Scientist: The target is a bacterial SUI1 domain-containing protein: MSKQKKQRYEGIVYSTDSSFSYEEGLNLETDTLPNEKQRLKVLLDRKSRKGKVVTVVEGFVGKDSDLQELAKLLKQKCGVGGSAKEGEILIQGDFKQKVFDILISGGYSVKQVGG

The starting nanobody, numbered sequentially along its chain, is: QVQLVESGGGLVQAGGSLRLSCAASGLTDGPGQTAWFRRAPGKEREFVAAILEIPPWTYYADSVKGRFTISRDHAKNTVSLQMNSLRPEDTAVYYCAASRSGRSGEYELESIYEYWGQGTRVTVSA

This is the structural model for those sequences.
């Protein structure tokens, strides 16, 4: 478990001893990689033939709660809806460049696909 | 051109509180990551707390968890460190440090911070 994540509550020192109750056997979560160790991709998905597009961020490695926090920030900055699960973030609309710029500013390693 | 200026240091009795502030100027997009370090007399400088811009995560040294809170004010481009339940061992010069981009796996390393303030002295008397 990442100490950086548990600074929101408790560090890994606590999780090695008395403060941690282990129930991970039912839901195996990967510790979240530091921003600079993530290898993200940003692309447009045109699954809808009605001209709607979705901006997709792929490749996030970490806990779902951390993915949701990143997704929330991206949705807020783009002013649109979206969702996140299983290492992917979906942002409604064509925000590929904007999302890329935000992620670069956050110290992520990110590539634009299809460009 | 980038300047970090700390304020809020002073003398306080054990059990008391202080709030440090770090004002940044000359960095138009703001720092991606800001941290507080401290140096006690005769010791090496050590990490205290950090705040990441994207995502907005906070990190604390074990010795200050539950007592100190780092926060930011984007409108004023300032980062604050609220220090509660102060102890004599918290006596130090406190430095604000900043990096343009986030390095969430390296938040404790002095080498990632490009800009440093001159420090503000905190003295905690028994």
């Amino acid at each position: 478990m990442s100490k950086q994540k548990k600074q929101r509550y408790e560090g890994i020192v606590y999780s090695t001893d008395s403060s941690f109750s282990y129930e991970e056997g039912l839901n195996l979560e990967t510790d979240t990689l530091p921003n600079e160790k993530q290898r993200l991709k940003v692309l447009l998905d045109r699954k809808s033939r009605k001209g709607k597009v979705v901006t997709v961020v792929e490749g996030f490695v970490g806990k779902d709660s951390d993915l949701q926090e990143l997704a929330k920030l991206l949705k807020q900055k783009c002013g649109v809806g979206g969702s996140a699960k299983e290492g992917e973030i979906l942002i409604q609309g064509d925000f590929k460049q904007k999302v890329f710029d935000i992620l670069i500013s956050g110290g992520y390693s990110v590539k634009q696909v299809g460009g | 051109q980038v300047q970090l200026v700390e304020s809020g240091g002073g003398l306080v009795q054990a059990g008391g509180s202080l709030r440090l502030s770090c004002a940044a100027s000359g960095l138009t997009d703001g720092p991606g990551q800001t941290a507080w370090f401290r140096r006690a007399p005769g010791k090496e400088r050590e990490f205290v707390a950090a705040i990441l811009e994207i995502p907005p995560w906070t990190y604390y040294a074990d010795s200050v968890k539950g007592r100190f809170t780092i926060s930011r004010d984007h409108a004023k481009n300032t980062v604050s460190l609220q220090m509660n339940s102060l102890r004599p061992e918290d006596t130090a010069v406190y430095y604000c440090a900043a990096s343009r981009s986030g390095r969430s796996g390296e938040y404790e390393l002095e080498s990632i911070y490009e800009y440093w303030g001159q420090g503000t002295r905190v003295t905690v008397s028994a």

Colleague: Every structure and binding outcome here comes from prediction, and none is measured.

Scientist: What happens with R to Y at position 103 and G to S at position 105, in the binder's CDR3?

Colleague: The pair is predicted to weaken binding. Beforehand, R103 grazes target E36, and the backbone of G105 hydrogen-bonds to it. The variant cannot be placed reliably. Losing a positive charge near that glutamate may matter, but the substitutions are not separated.

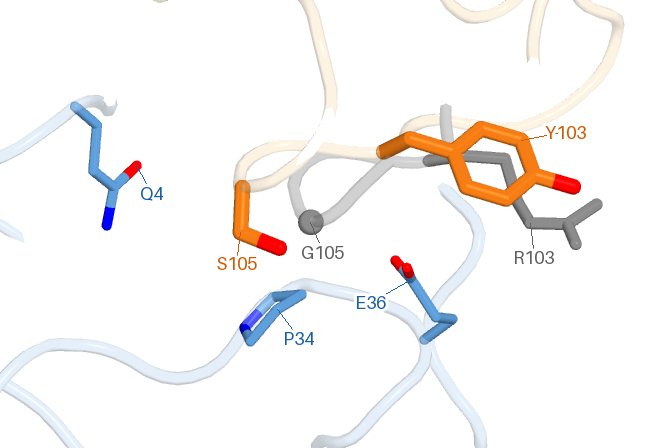
Binder R to Y at position 103 and G to S at position 105 near target P34 and E36, with old side chains gray, new ones orange and target residues blue. Here and below, any dashes link polar atoms that lie close in one sampled model; only those that persist from model to model count as bonds in the text.

Scientist: Back on the starting sequence, what about S to P at position 101 and R to K at position 103?

Colleague: That is a far poorer predicted binder, with no dependable placement. The original residues only brush target S105 and E36, respectively. Lysine keeps the charge, so I suspect proline's constraint on the loop or the loss of arginine's shape.

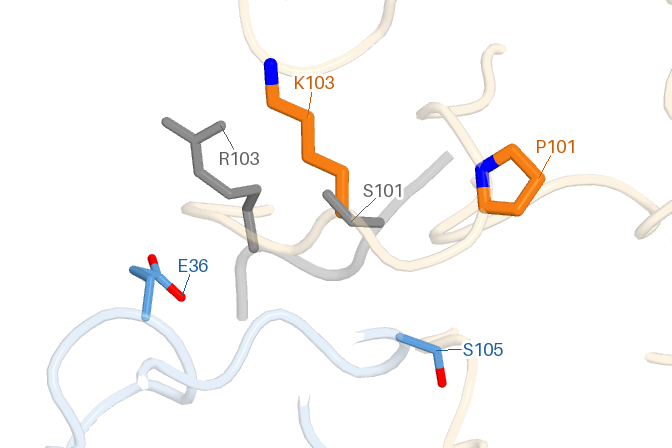
S to P at position 101 and R to K at position 103, overlaid on the parent pose near target E36 and S105.

Scientist: And Y to T at position 59, S to T at position 104 and E to K at position 106?

Colleague: Predicted binding weakens sharply. Binder S104 hydrogen-bonds to target N35 and E36, while Y59 has no stable contact. Replacing E106 should relieve repulsion from target E36, yet no convincing complex emerges. Threonine's extra methyl might crowd target N35.

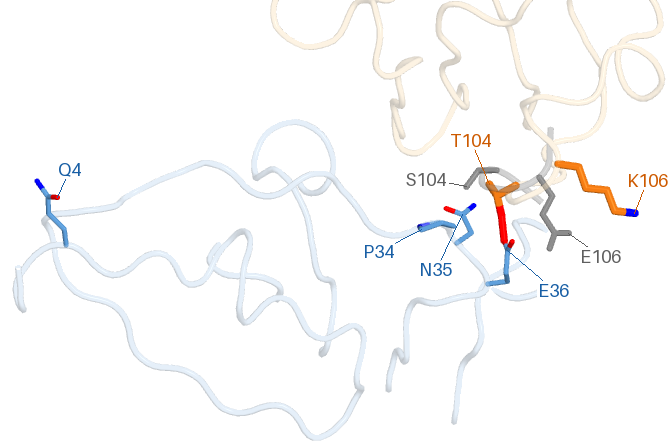
S to T at position 104 and E to K at position 106, beside target P34, N35 and E36.

Scientist: Suppose the step is G to S at position 32, in CDR1, with G to S at position 105?

Colleague: This is a better predicted binder and becomes the parent sequence. Unlike the glycine, S32 hydrogen-bonds to the backbone of target S105. Binder S105 keeps the backbone bond to target E36, adds another hydrogen bond to it and rests against target P34.

Elsewhere, binder P56 meets target E69, and G102 forms a backbone-to-backbone bond with target S105, though S104 loses a bond to target N35. The new hydroxyls plausibly help, but serine at 105 is evidently not enough when paired with tyrosine at 103.

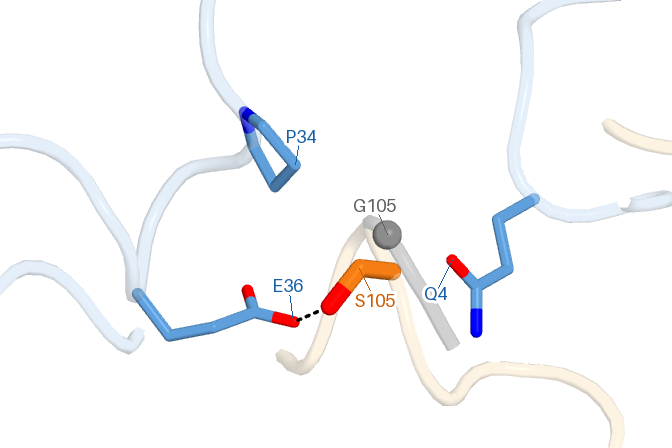
G to S at position 105, with target Q4, P34 and E36.

Scientist: From that parent, what do S to T at position 101 and E to Y at position 108 do?

Colleague: They are predicted to strengthen binding, and both carry forward. The binder shifts, and T101 skims target G107 as well as I104 and S105, which the serine already brushes. Binder position 108 has no lasting contact either way, so the contacts do not explain the gain.

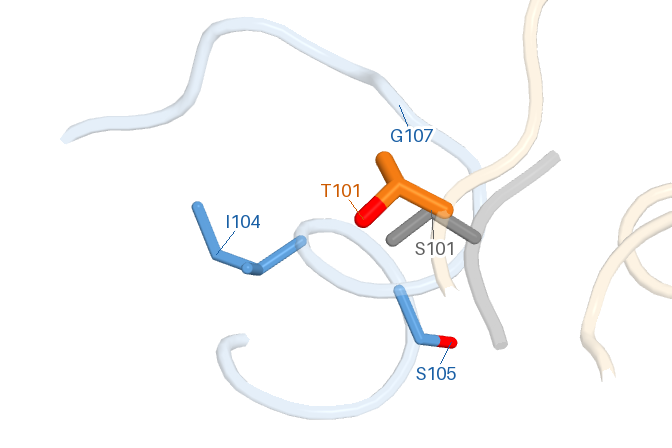
S to T at position 101, near target I104, S105 and G107.

Scientist: In CDR2, how about L to K at position 52 and I to A at position 54?

Colleague: The result is a much poorer predicted binder. I54 nestles against target L73, K77, I102 and G106, a largely nonpolar patch formed by helices, and its backbone bonds to target N35, which L52 just touches. The variant's position is uncertain. Alanine probably leaves the patch underfilled, though the lysine may also contribute.

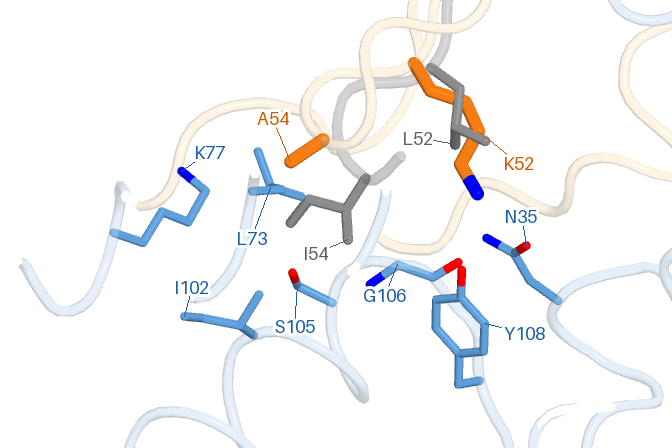
L to K at position 52 and I to A at position 54, overlaid on the parent pose near target N35, L73 and I102.

Scientist: What of Y to R at position 59, R to Y at position 100 and Y to F at position 107?

Colleague: Together they greatly weaken predicted binding, leaving no trustworthy arrangement. R100 only grazes target S105, and neither tyrosine engages the target consistently. These contacts offer little explanation, although the residues might support the loops' shape.

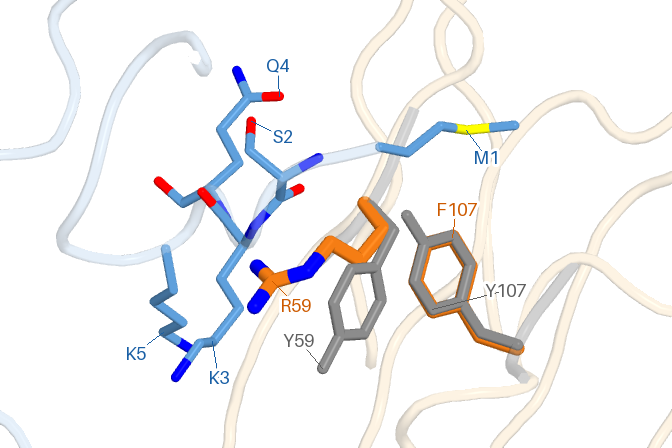
Y to R at position 59 and Y to F at position 107, overlaid on the parent pose with target M1 through K5.

Scientist: How does it fare with S to G at position 32, Q to L at position 33 and T to R at position 101?

Colleague: Binding is predicted to strengthen, making this the parent sequence. Where T101 makes only glancing contact, R101 hydrogen-bonds to the backbone of target Y108, plausibly thanks to arginine's reach. The restored G32 gives up serine's bond to target S105, so that bond appears dispensable, and position 33 still has no steady partner.

As the binder shifts, R103 settles against target E36 and P56 eases away from target E69. No single substitution can take the credit.

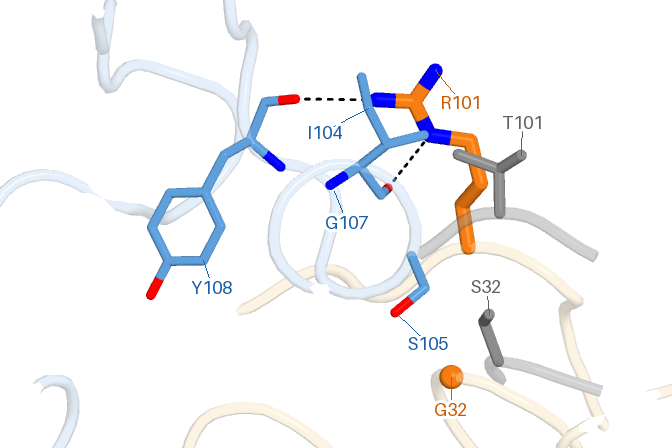
T to R at position 101 and S to G at position 32, near target S105, G107 and Y108.

Scientist: Now P to K at position 56, W to K at position 57 and R to Y at position 103?

Colleague: That makes a far poorer predicted binder, without a settled orientation. In the parent, W57 lies against target D66 and E69 and hydrogen-bonds to E69, which P56 brushes. R103 forms a salt bridge with target E36. Lysines might seem suited to this acidic surface, but they presumably cannot offset losing the ring, proline's rigidity and the salt bridge.

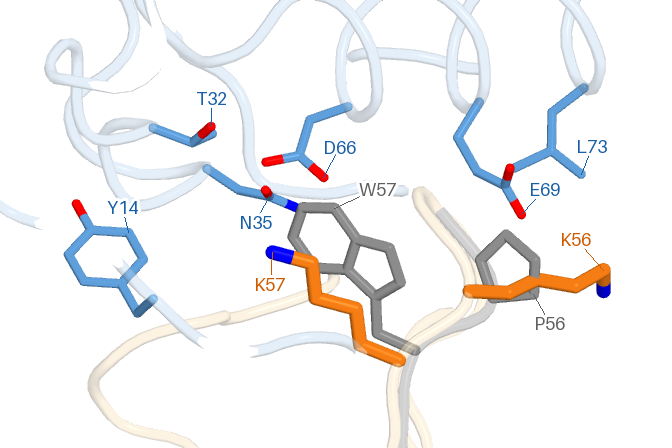
P to K at position 56 and W to K at position 57, near target D66 and E69.

Scientist: And W to N at position 57 with G to S at position 102?

Colleague: Predicted binding is much weaker, and the new contacts are unresolved. Asparagine can hydrogen-bond but lacks tryptophan's broad face for target D66 and E69. G102 bonds to the backbone of target S105, perhaps in a conformation that serine disfavors.

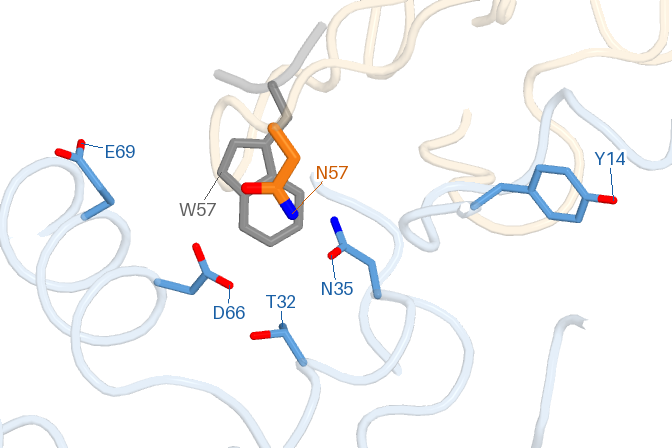
W to N at position 57, with target T32, D66 and E69.

Scientist: What follows from R to H at position 101 and S to W at position 104?

Colleague: This step is predicted to weaken binding severely, and gives no reliable complex. Histidine may fall short of the target Y108 backbone that arginine reaches. In this parent, S104 bonds to both the side chain and backbone of target N35, and to E36, a close fit that tryptophan could disrupt.

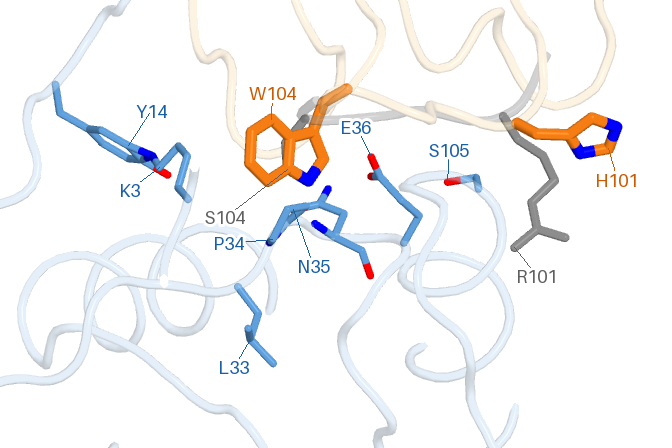
R to H at position 101 and S to W at position 104, overlaid on the parent pose near target N35, E36 and S105.

Scientist: How about W to L at position 57 and Y to W at position 107?

Colleague: It is a poorer predicted binder. The nanobody docks in a shifted position, where L57 keeps none of tryptophan's contacts with target D66 and E69. Binder position 107 has no steady contact before or after. This suggests that hydrophobicity alone is insufficient at 57, since leucine lacks both the flat ring and its hydrogen-bond donor.

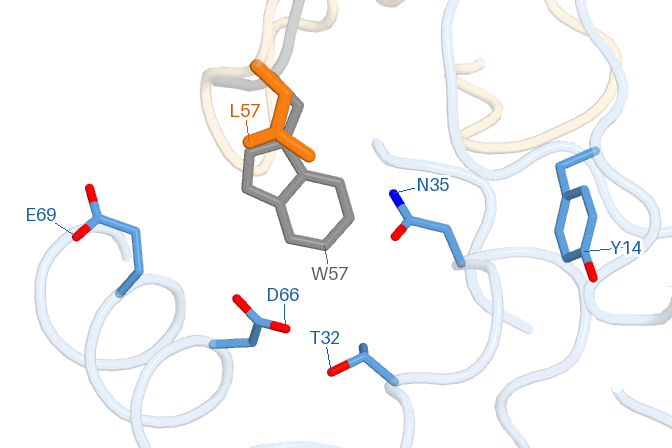
W to L at position 57, with target T32, D66 and E69.

Scientist: What happens with I to F at position 54 and P to R at position 56?

Colleague: Modelled binding weakens greatly, and the docking becomes uncertain. Phenylalanine is nonpolar, but its ring may not fit where isoleucine meets target L73 and I102. Arginine could in principle pair with target E69, which P56 lightly touches, but replacing proline may loosen the loop.

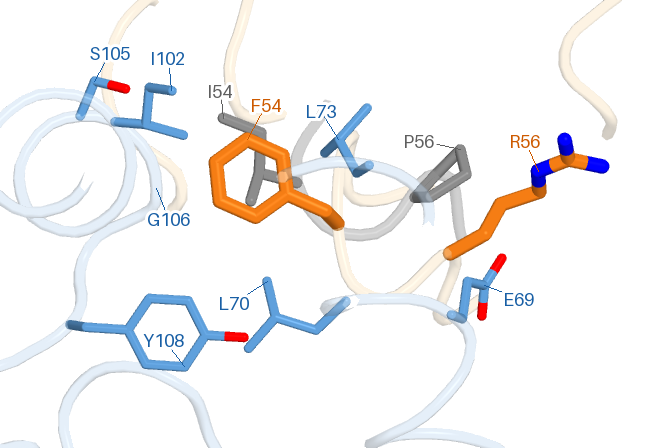
I to F at position 54 and P to R at position 56, near target E69, L73 and I102.

Scientist: And I to Y at position 54, W to S at position 57 and S to N at position 104?

Colleague: The combination is a much poorer predicted binder, with no clear bound arrangement. It alters the contacts with the target's nonpolar patch, its acidic D66 and E69, and its N35 all at once, so any of these could account for the loss.

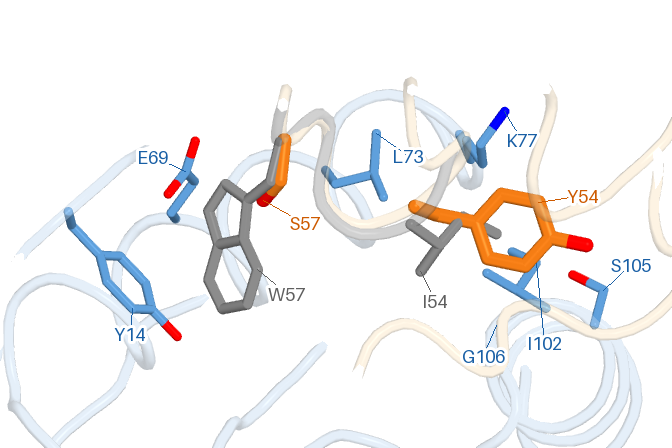
I to Y at position 54 and W to S at position 57, overlaid on the parent pose near target E69, L73 and I102.

Scientist: What about I to T at position 54, Y to H at position 59 and S to R at position 105?

Colleague: These are predicted to weaken binding greatly, and no credible placement remains. Threonine keeps isoleucine's branching but would bring a hydroxyl to the nonpolar patch. Arginine complements target E36 in charge, yet may be too large where serine meets target P34 and E36. Y59 has no stable contact to lose.

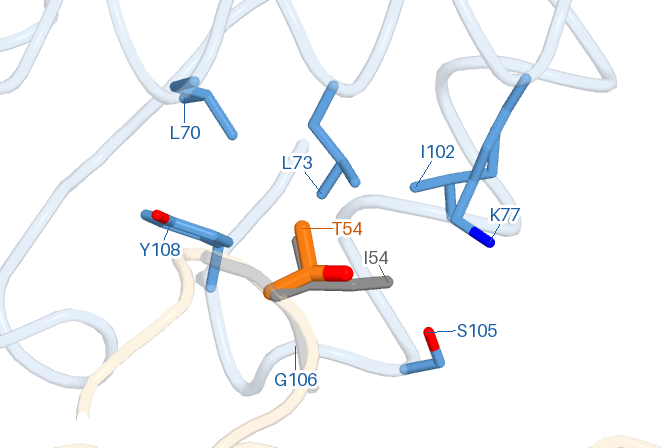
I to T at position 54, overlaid on the parent pose near target L73, K77 and I102.

Scientist: And I to Y at position 54, P to Y at position 56 and T to G at position 58?

Colleague: This too is a far poorer predicted binder that cannot be positioned with confidence. The tyrosines may crowd the target helix where I54 meets L73 and P56 grazes E69. T58 has no consistent contact, but glycine there could make CDR2 more flexible.

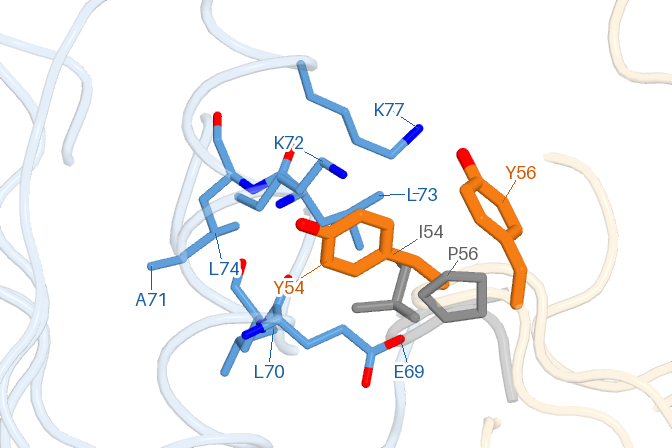
I to Y at position 54 and P to Y at position 56, beside target E69, L73 and K77.

Scientist: Which sequence comes out best overall?

Colleague: The parent carrying L33, R101, S105 and Y108, with position 32 back at glycine. It is a far better predicted binder than the start, with a moderately confident interface: QVQLVESGGGLVQAGGSLRLSCAASGLTDGPGLTAWFRRAPGKEREFVAAILEIPPWTYYADSVKGRFTISRDHAKNTVSLQMNSLRPEDTAVYYCAASRRGRSSEYYLESIYEYWGQGTRVTVSA

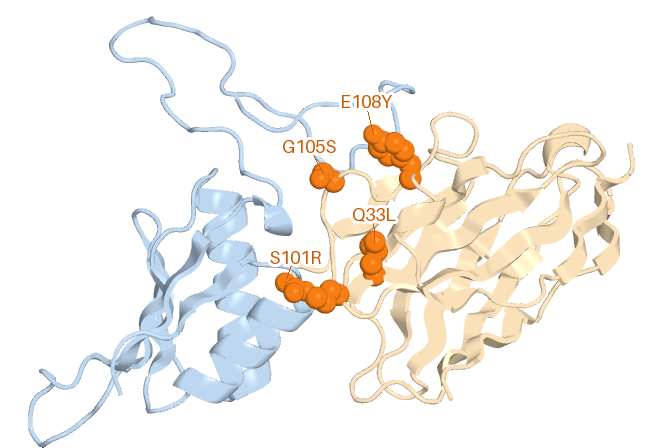
The final complex, with the target pale blue, the binder pale orange and side chains that differ from the start as orange spheres.

Scientist: So what does this target want from a binder?

Colleague: In CDR2, the predictions favor a branched, nonpolar isoleucine at 54 for the patch around target L73 and I102. Tryptophan at 57 supplies a broad ring and a hydrogen-bond donor at target D66 and E69, and P55 also rests against E69.

In CDR3, they favor arginine at 101 to reach the backbone of target Y108, glycine at 102 to pair with the backbone of target S105, and arginine at 103 for the salt bridge to target E36. Small, hydrogen-bonding serines at 104 and 105 suit target P34, N35 and E36.

They disfavor variants that make 54 smaller, polar or aromatic, replace P56 or W57, or enlarge the serines at 104 and 105. Adding positive charge near the target's acidic residues does not appear to make up for lost fit. Because every step combines substitutions, these preferences for individual positions remain inferences.